User: The target is a CDI immunity protein domain-containing protein from Betaproteobacteria, with the sequence MESSQRLLYWVLMHVVAPYFDDPLDHWLKHILAPSPGFGGDPGWEVECINDEEGEHYRVWADPDVSGLNPCVAVYDAGAFRRAARETLLALGASFPEKMAEIEGVLRKYGL

The starting minibinder is QSRARRQAESFIFLIEFYARKLGEDPLEAIEEFVDNYARVQGDSDPELVDALYELADEYRRRQ

This is the structural model for those sequences.
């Protein structure tokens, strides 16, 4: 079952799409670095955890706004980073003027 | 283009992109997202909601 992939995509979309006119790193720096949790409207949160088991990501979307079940999941670094790269590259294909910036953030965060 | 329309374009494009990766119908995914977003964010972000409905209608007409 790939219902957790829908959760990851839903949240990543909300990290990027509303803020596309802003510098992408303004928000990504809070997502792709260890943090106590970072979130926004209409109800999502991402926590990057880097501990002795390695880098992983706890992701939550408010079920009342997302309709998702499960509404929370943990992703290993590969899964999270691969989805983030897919999302950013897809946006670059649609908005070529941002592609140079997107390539820069991909390089900065090792995506 | 207005900020709201650019935001909506970004949302619609990504919803379609994800739906195709998951083997789901993009139009159904777009319409479901827009209806849910309007229900939750319609009072706080009316320009984005309007843009989302406009772009969803444009997508539907191209099918």

Expert: All structures and binding outcomes here are computational estimates, and none has been measured.

User: What happens with threonine in place of the binder's Ser2?

Expert: The substitution is predicted to be harmless. Position 2 lies in the loop before the first helix, where neither side chain keeps a steady hold on the target. The starting design remains the reference, the best so far, on which each variant is built.

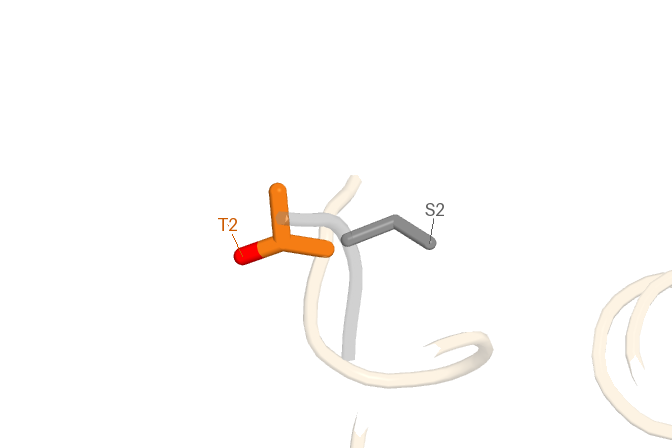
Threonine in place of Ser2, with the old side chain gray and the new one orange; target residues, blue in close-ups, are too distant to appear. Only one of the repeated predictions is pictured each time, with dashes for its possible hydrogen bonds; the discussion ignores those that don't recur across predictions.

User: And leucine in place of Arg3 with asparagine in place of Phe17, both in the first helix?

Expert: Computed binding holds level, so the reference stays. Position 3 trades a salt bridge with the target's Asp22 for contact with Asp21. Asn17 still meets the target's Ala90 but leaves Glu86, which also loses its salt bridge to the binder's Lys21. These interactions appear dispensable.

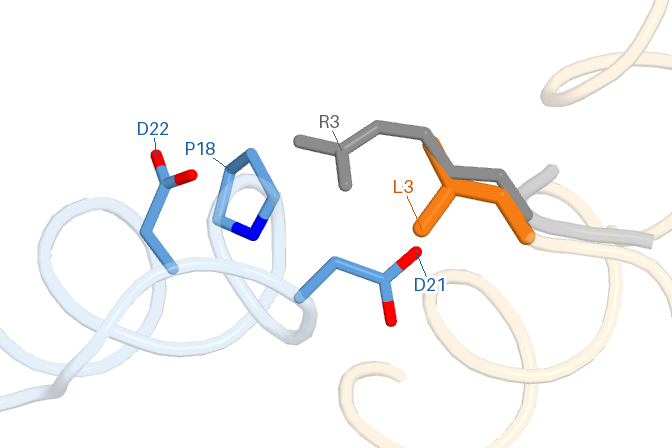
Leucine in place of Arg3, with the target's Pro18, Asp21 and Asp22.

User: What about asparagine in place of Arg6 and valine in place of Leu22?

Expert: This variant underperforms in silico and is dropped. Both positions are in the first helix. Arg6 forms salt bridges with the target's Asp21 and Glu97, whereas neutral asparagine rests against Phe20. Leu22 lies against the target's Gln5 and Tyr9, while the shorter valine only grazes Tyr9. Either loss could be responsible.

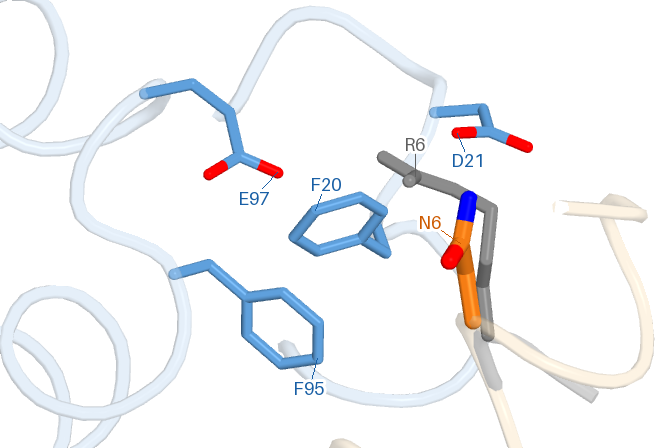
Asparagine in place of Arg6, with the target's Phe20, Asp21, Phe95 and Glu97.

User: How does arginine in place of Glu9 fare alongside phenylalanine in place of Leu22?

Expert: It scores about level with the reference and is not kept. In the first helix, Glu9 hardly reaches the target's Phe95, while arginine lies against it and hydrogen bonds to the backbone of Ser94. Phe22 keeps the target's Tyr9 and exchanges Gln5 for Met1. The new contacts bring no net predicted gain.

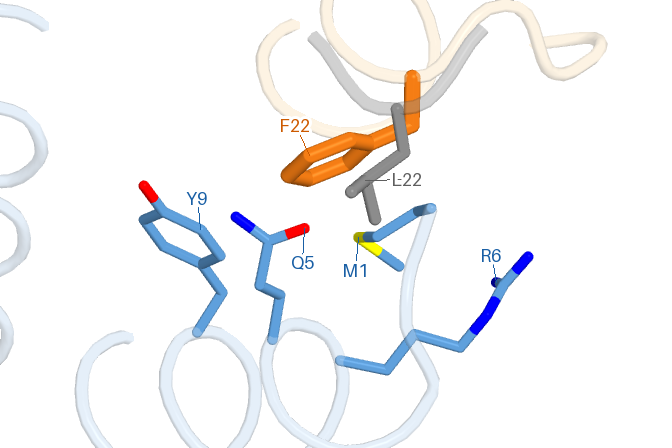
Phenylalanine in place of Leu22, with the target's Met1, Gln5, Arg6 and Tyr9.

User: What does glycine in place of Leu14 do?

Expert: Computed binding goes down sharply, and leucine stays. From the middle of the first helix, Leu14 nestles among the target's Met13, Thr87 and Leu91. Glycine has no side chain and only brushes Met13. It probably leaves a hollow in this largely nonpolar patch, and its flexibility may also weaken the helix.

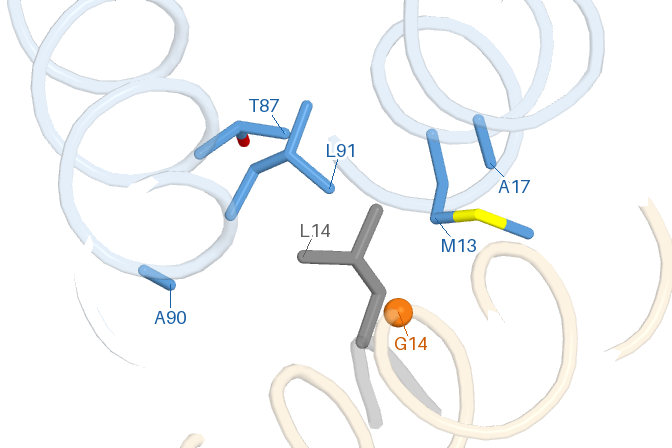
Glycine in place of Leu14, with the target's Met13, Ala17, Thr87, Ala90 and Leu91.

User: Suppose there is histidine in place of Phe17 and alanine in place of Glu24?

Expert: The pair is predicted to be harmless, and the reference is unchanged. Histidine preserves the ring contacts with the target's Glu86 and Ala90 and adds a hydrogen bond to Glu86. Alanine, in the loop after the first helix, gives up the salt bridge to the target's Arg6. These effects may be small, or they may cancel.

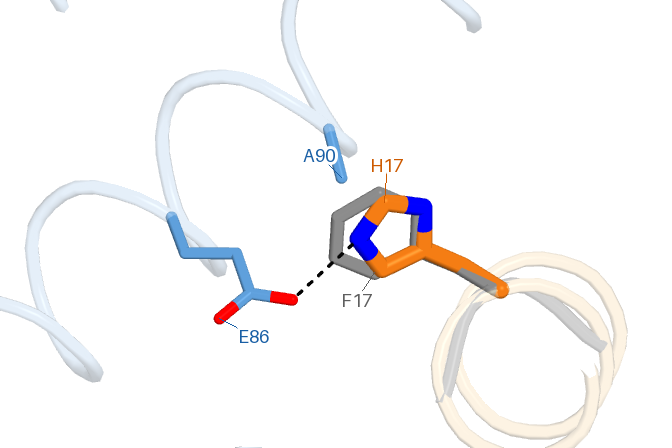
Histidine in place of Phe17, with the target's Glu86 and Ala90.

User: What about arginine in place of Gln7 and aspartate in place of Glu9?

Expert: Computed binding is essentially unchanged, so neither is adopted. Arg7, in the first helix, does what glutamine does, leaning on the target's Pro18 and hydrogen bonding to its backbone. Asp9 and the binder's Phe13 both gain contact with the target's Phe95, apparently to little effect.

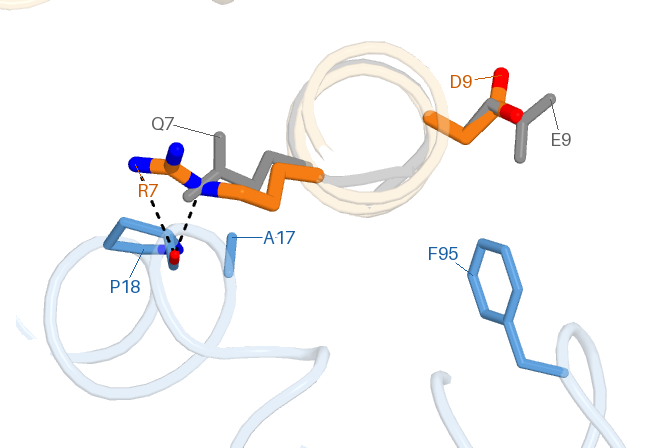
Arginine in place of Gln7 and aspartate in place of Glu9, with the target's Ala17, Pro18 and Phe95.

User: And isoleucine in place of Leu14?

Expert: Isoleucine scores below leucine in silico and is set aside. It keeps the target's Met13 and picks up Ala17, but loses Thr87 and Leu91. Farther off, the binder's Arg3 and Arg6 lose their salt bridges to the target's Asp22 and Asp21. Isoleucine is the same size as leucine but branches nearer the backbone, which suggests that shape matters here as well as hydrophobicity.

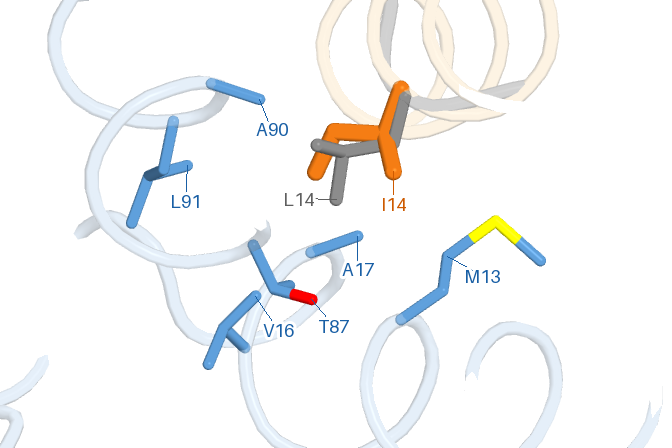
Isoleucine in place of Leu14, with the target's Met13, Ala17, Thr87 and Leu91.

User: What comes of alanine in place of Ser10?

Expert: It is predicted to be helpful, and this variant becomes the reference. Serine, in the first helix, touches the target's Ala17, while alanine meets both Ala17 and Phe20. The binder's Glu9 and Phe13 also settle against the target's Phe95, though that happens in an earlier variant without benefit. The likelier explanation is that these nonpolar surroundings suit a methyl group better than a hydroxyl, and that alanine favors a helix.

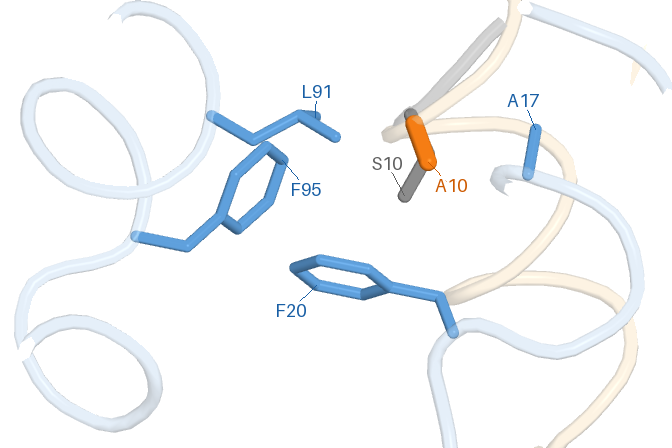
Alanine in place of Ser10, with the target's Ala17, Phe20, Leu91 and Phe95.

User: How about aspartate in place of Glu24?

Expert: Computed binding barely moves, and glutamate stays. The shorter acid still forms the salt bridge from the binder's loop to the target's Arg6, so its length seems unimportant.

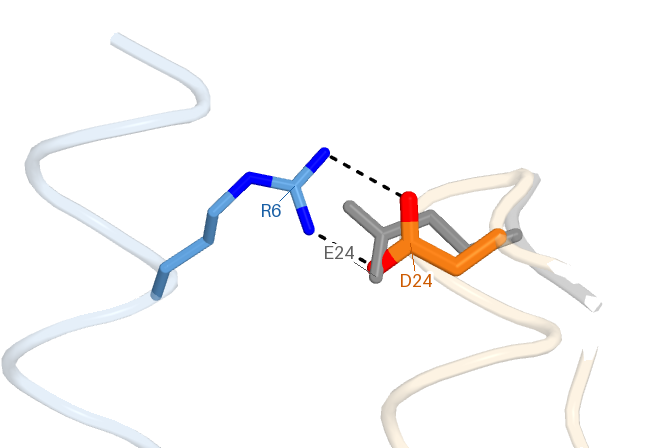
Aspartate in place of Glu24, with the target's Arg6.

User: What happens with methionine in place of both Asn36 and Gln41?

Expert: This variant outperforms the reference in silico and replaces it, carrying Ala10 along. Both positions are in the second helix. Asn36 scarcely reaches the target's Val65, whereas Met36 lies against Val65 and Trp10. Met41 keeps glutamine's contact with the target's Pro42 and adds Asp41, and the binder's Val40 now meets Pro42 too. Flexible nonpolar side chains plausibly cover this surface better than amides, but neither substitution can be credited alone.

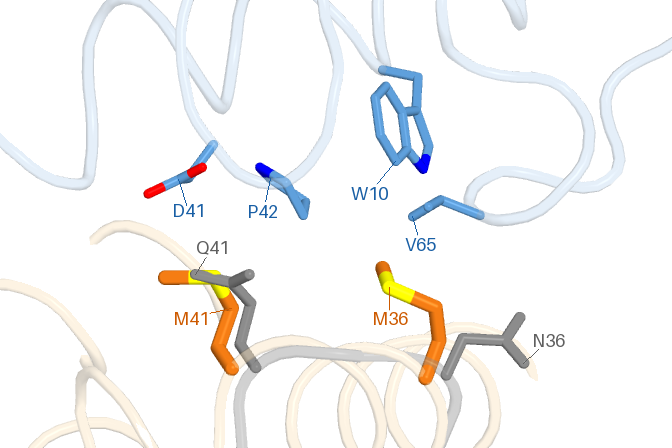
Methionine in place of Asn36 and Gln41, with the target's Trp10, Asp41, Pro42 and Val65.

User: And threonine in place of Leu14 with phenylalanine in place of Tyr18?

Expert: Together they are predicted to be harmful, so the reference stands. The smaller, more polar Thr14 retains the target's Leu91 but loses Met13 and Thr87. One helical turn along, Phe18 touches the target's Tyr9, Leu12, Met13 and Thr87, but lacks the hydroxyl that bonds to Thr87. The other results at position 14 make threonine a suspect, though the missing hydrogen bond may contribute.

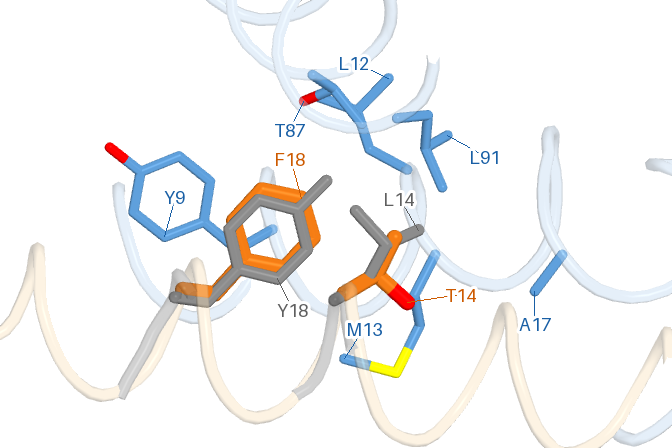
Threonine in place of Leu14 and phenylalanine in place of Tyr18, with the target's Tyr9, Leu12, Met13, Thr87 and Leu91.

User: What about phenylalanine in place of Gln7 with histidine in place of Phe17?

Expert: Computed binding goes down, and both are discarded. Phe7 spreads over the target's Pro18, Phe20 and Asp21 but cannot hydrogen bond to the Pro18 backbone, and the binder's Phe13 slips off the target's Leu91 and Phe95. His17 again bonds to the target's Glu86. Since histidine is tolerated in an earlier pair, as is an arginine at position 7 that keeps the backbone bond, Phe7 is the likelier cause.

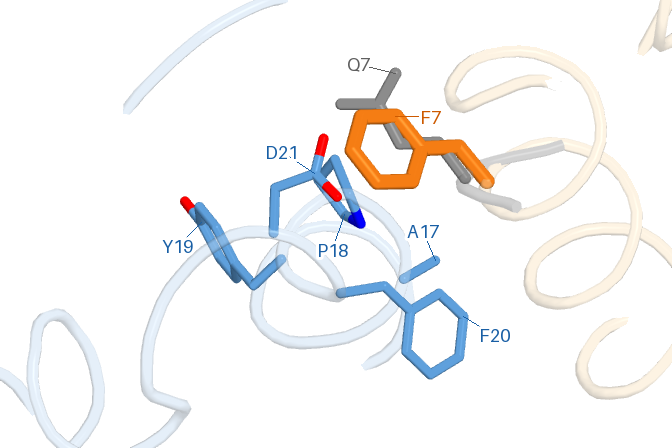
Phenylalanine in place of Gln7, with the target's Pro18, Phe20 and Asp21.

User: How does tryptophan in place of Leu22 compare?

Expert: It underperforms in silico, so leucine is retained. Tryptophan keeps the reference's contacts with the target's Arg6 and Tyr9 but loses Gln5, and the binder's Met36 parts from the target's Trp10. Phenylalanine also loses Gln5, in a pair that does no harm, so that loss is a weak explanation. The larger ring may instead disturb how the binder sits.

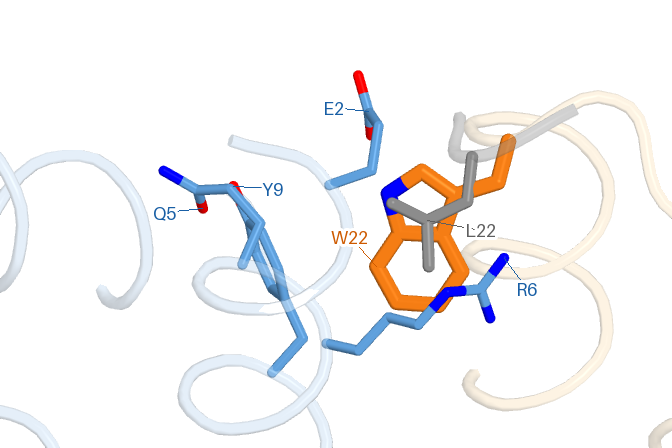
Tryptophan in place of Leu22, with the target's Glu2, Gln5, Arg6 and Tyr9.

User: What does tyrosine in place of both Arg3 and Met41 do?

Expert: The variant scores below the reference in the predictions and is not carried forward. Tyr3 replaces the salt bridge to the target's Asp22 with a hydrogen bond, touches Asp21 and bonds to the Pro18 backbone. Tyr41 keeps the target's Pro42 but loses Asp41. The binder's Tyr37 gains a hydrogen bond to the target's His14, yet Met36 leaves Trp10, and Val40 leaves Pro42 and Val65. That loosening of the second helix may be the cost, though the substitutions are not tested separately.

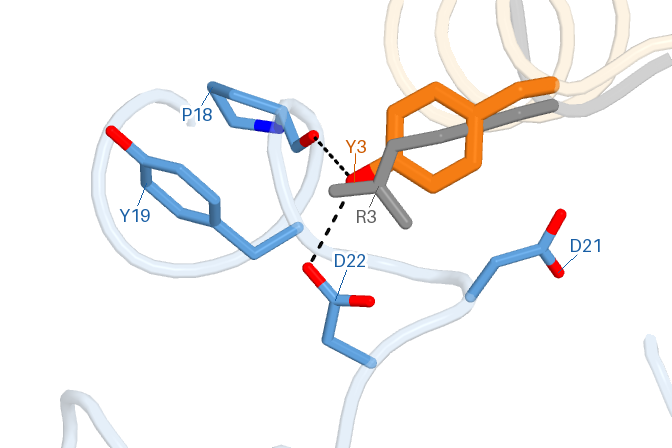
Tyrosine in place of Arg3, with the target's Pro18, Asp21 and Asp22.

User: And isoleucine in place of Phe13?

Expert: The substitution is predicted to be harmless, with no gain to displace the reference. From the first helix, isoleucine still reaches the target's Leu91, Ser94 and Phe95, though not Ala90. An aliphatic side chain seems to serve about as well as a ring here.

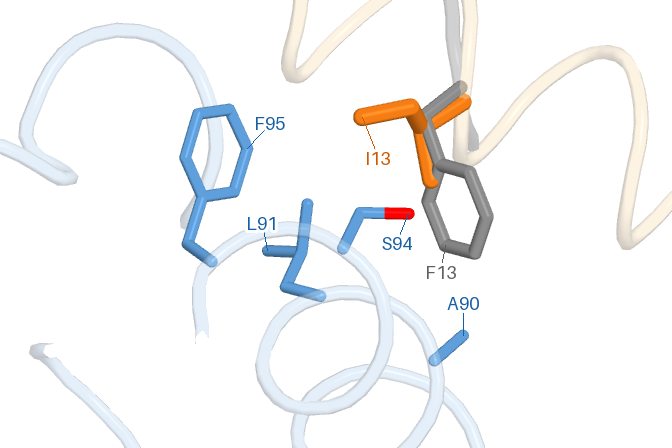
Isoleucine in place of Phe13, with the target's Ala90, Leu91, Ser94 and Phe95.

User: What about serine in place of Arg6 and methionine in place of Ala10?

Expert: Computed binding stays about the same, as does the reference. Serine forfeits the salt bridges to the target's Asp21 and Glu97, while Met10 keeps the target's Ala17 and Phe20 and extends to Phe95. Either the bridges matter little or methionine makes up for them. Position 10 evidently has room for more than alanine.

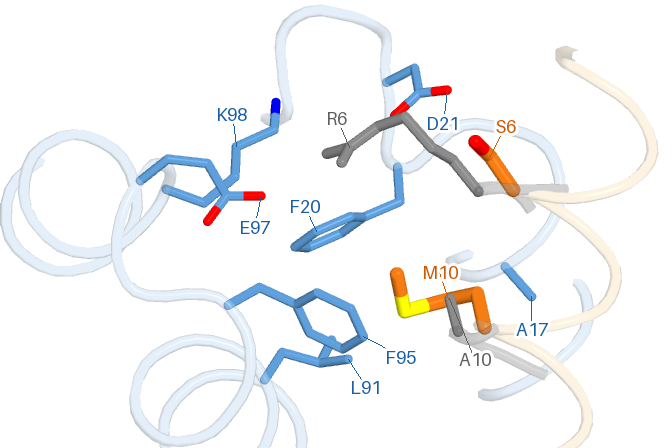
Serine in place of Arg6 and methionine in place of Ala10, with the target's Ala17, Phe20, Asp21, Phe95 and Glu97.

User: What happens with leucine in place of Phe11 and histidine in place of Met41?

Expert: This pair is predicted to be very harmful and is dropped. Phe11, in the first helix, spans the target's Met13, His14, Ala17 and Pro18, and leucine misses His14. His41 keeps the target's Asp41 and Pro42, but the binder's Met36 loses Trp10 and Tyr37 loses Pro42. Both helices seem to fit less closely, and the blame cannot be divided between the substitutions.

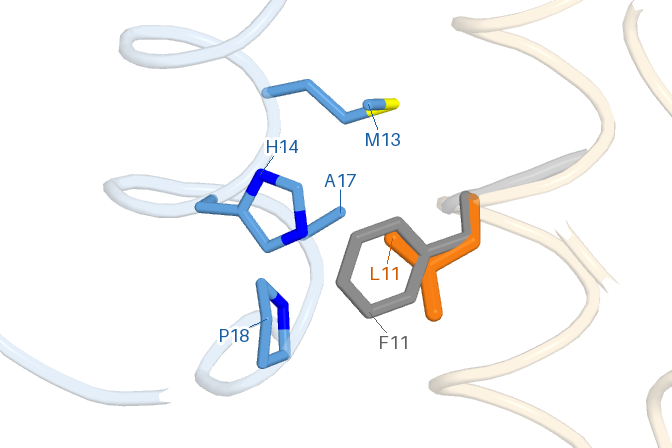
Leucine in place of Phe11, with the target's Met13, His14, Ala17 and Pro18.

User: Which design comes out best overall?

Expert: The one with alanine in place of Ser10 and methionine in place of Asn36 and Gln41. It outperforms the starting design in silico, and its interface is modelled with confidence. Its sequence is QSRARRQAEAFIFLIEFYARKLGEDPLEAIEEFVDMYARVMGDSDPELVDALYELADEYRRRQ

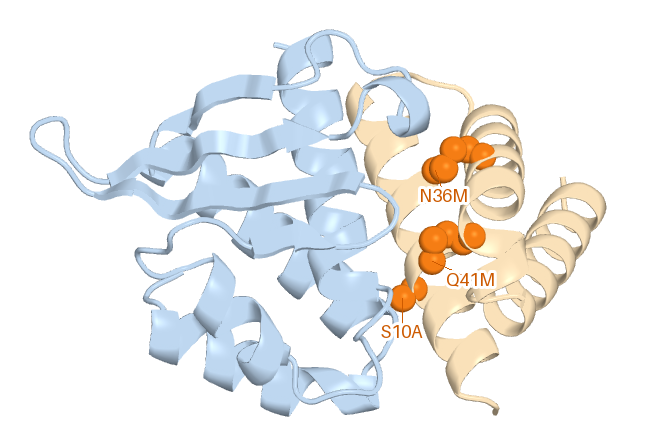
The final complex, with the target pale blue, the binder pale orange and the side chains that differ from the start as orange spheres.

User: So what does this target want from a binder?

Expert: The predictions favor a closely fitted nonpolar face on the first helix. The clearest preference is leucine at binder position 14, against the target's Met13, Thr87 and Leu91. Position 10 does better with nonpolar alanine than with serine, beside the target's Ala17 and Phe20, and position 13 accepts phenylalanine or isoleucine. Paired substitutions suggest, less firmly, keeping Phe11, Tyr18 and a side chain at position 7 that can hydrogen bond to the target's Pro18 backbone. On the second helix, methionines at 36 and 41 are favored together, covering the target's Trp10, Val65, Asp41 and Pro42.

The predictions weigh against glycine or isoleucine at 14 and tryptophan at 22, and more tentatively against threonine at 14, phenylalanine at 7 and rings at 41. Positions 2, 3, 9, 17 and 24 appear more forgiving, and salt bridges or extra hydrogen bonds at the margins seem to count for less than the fit of the nonpolar center.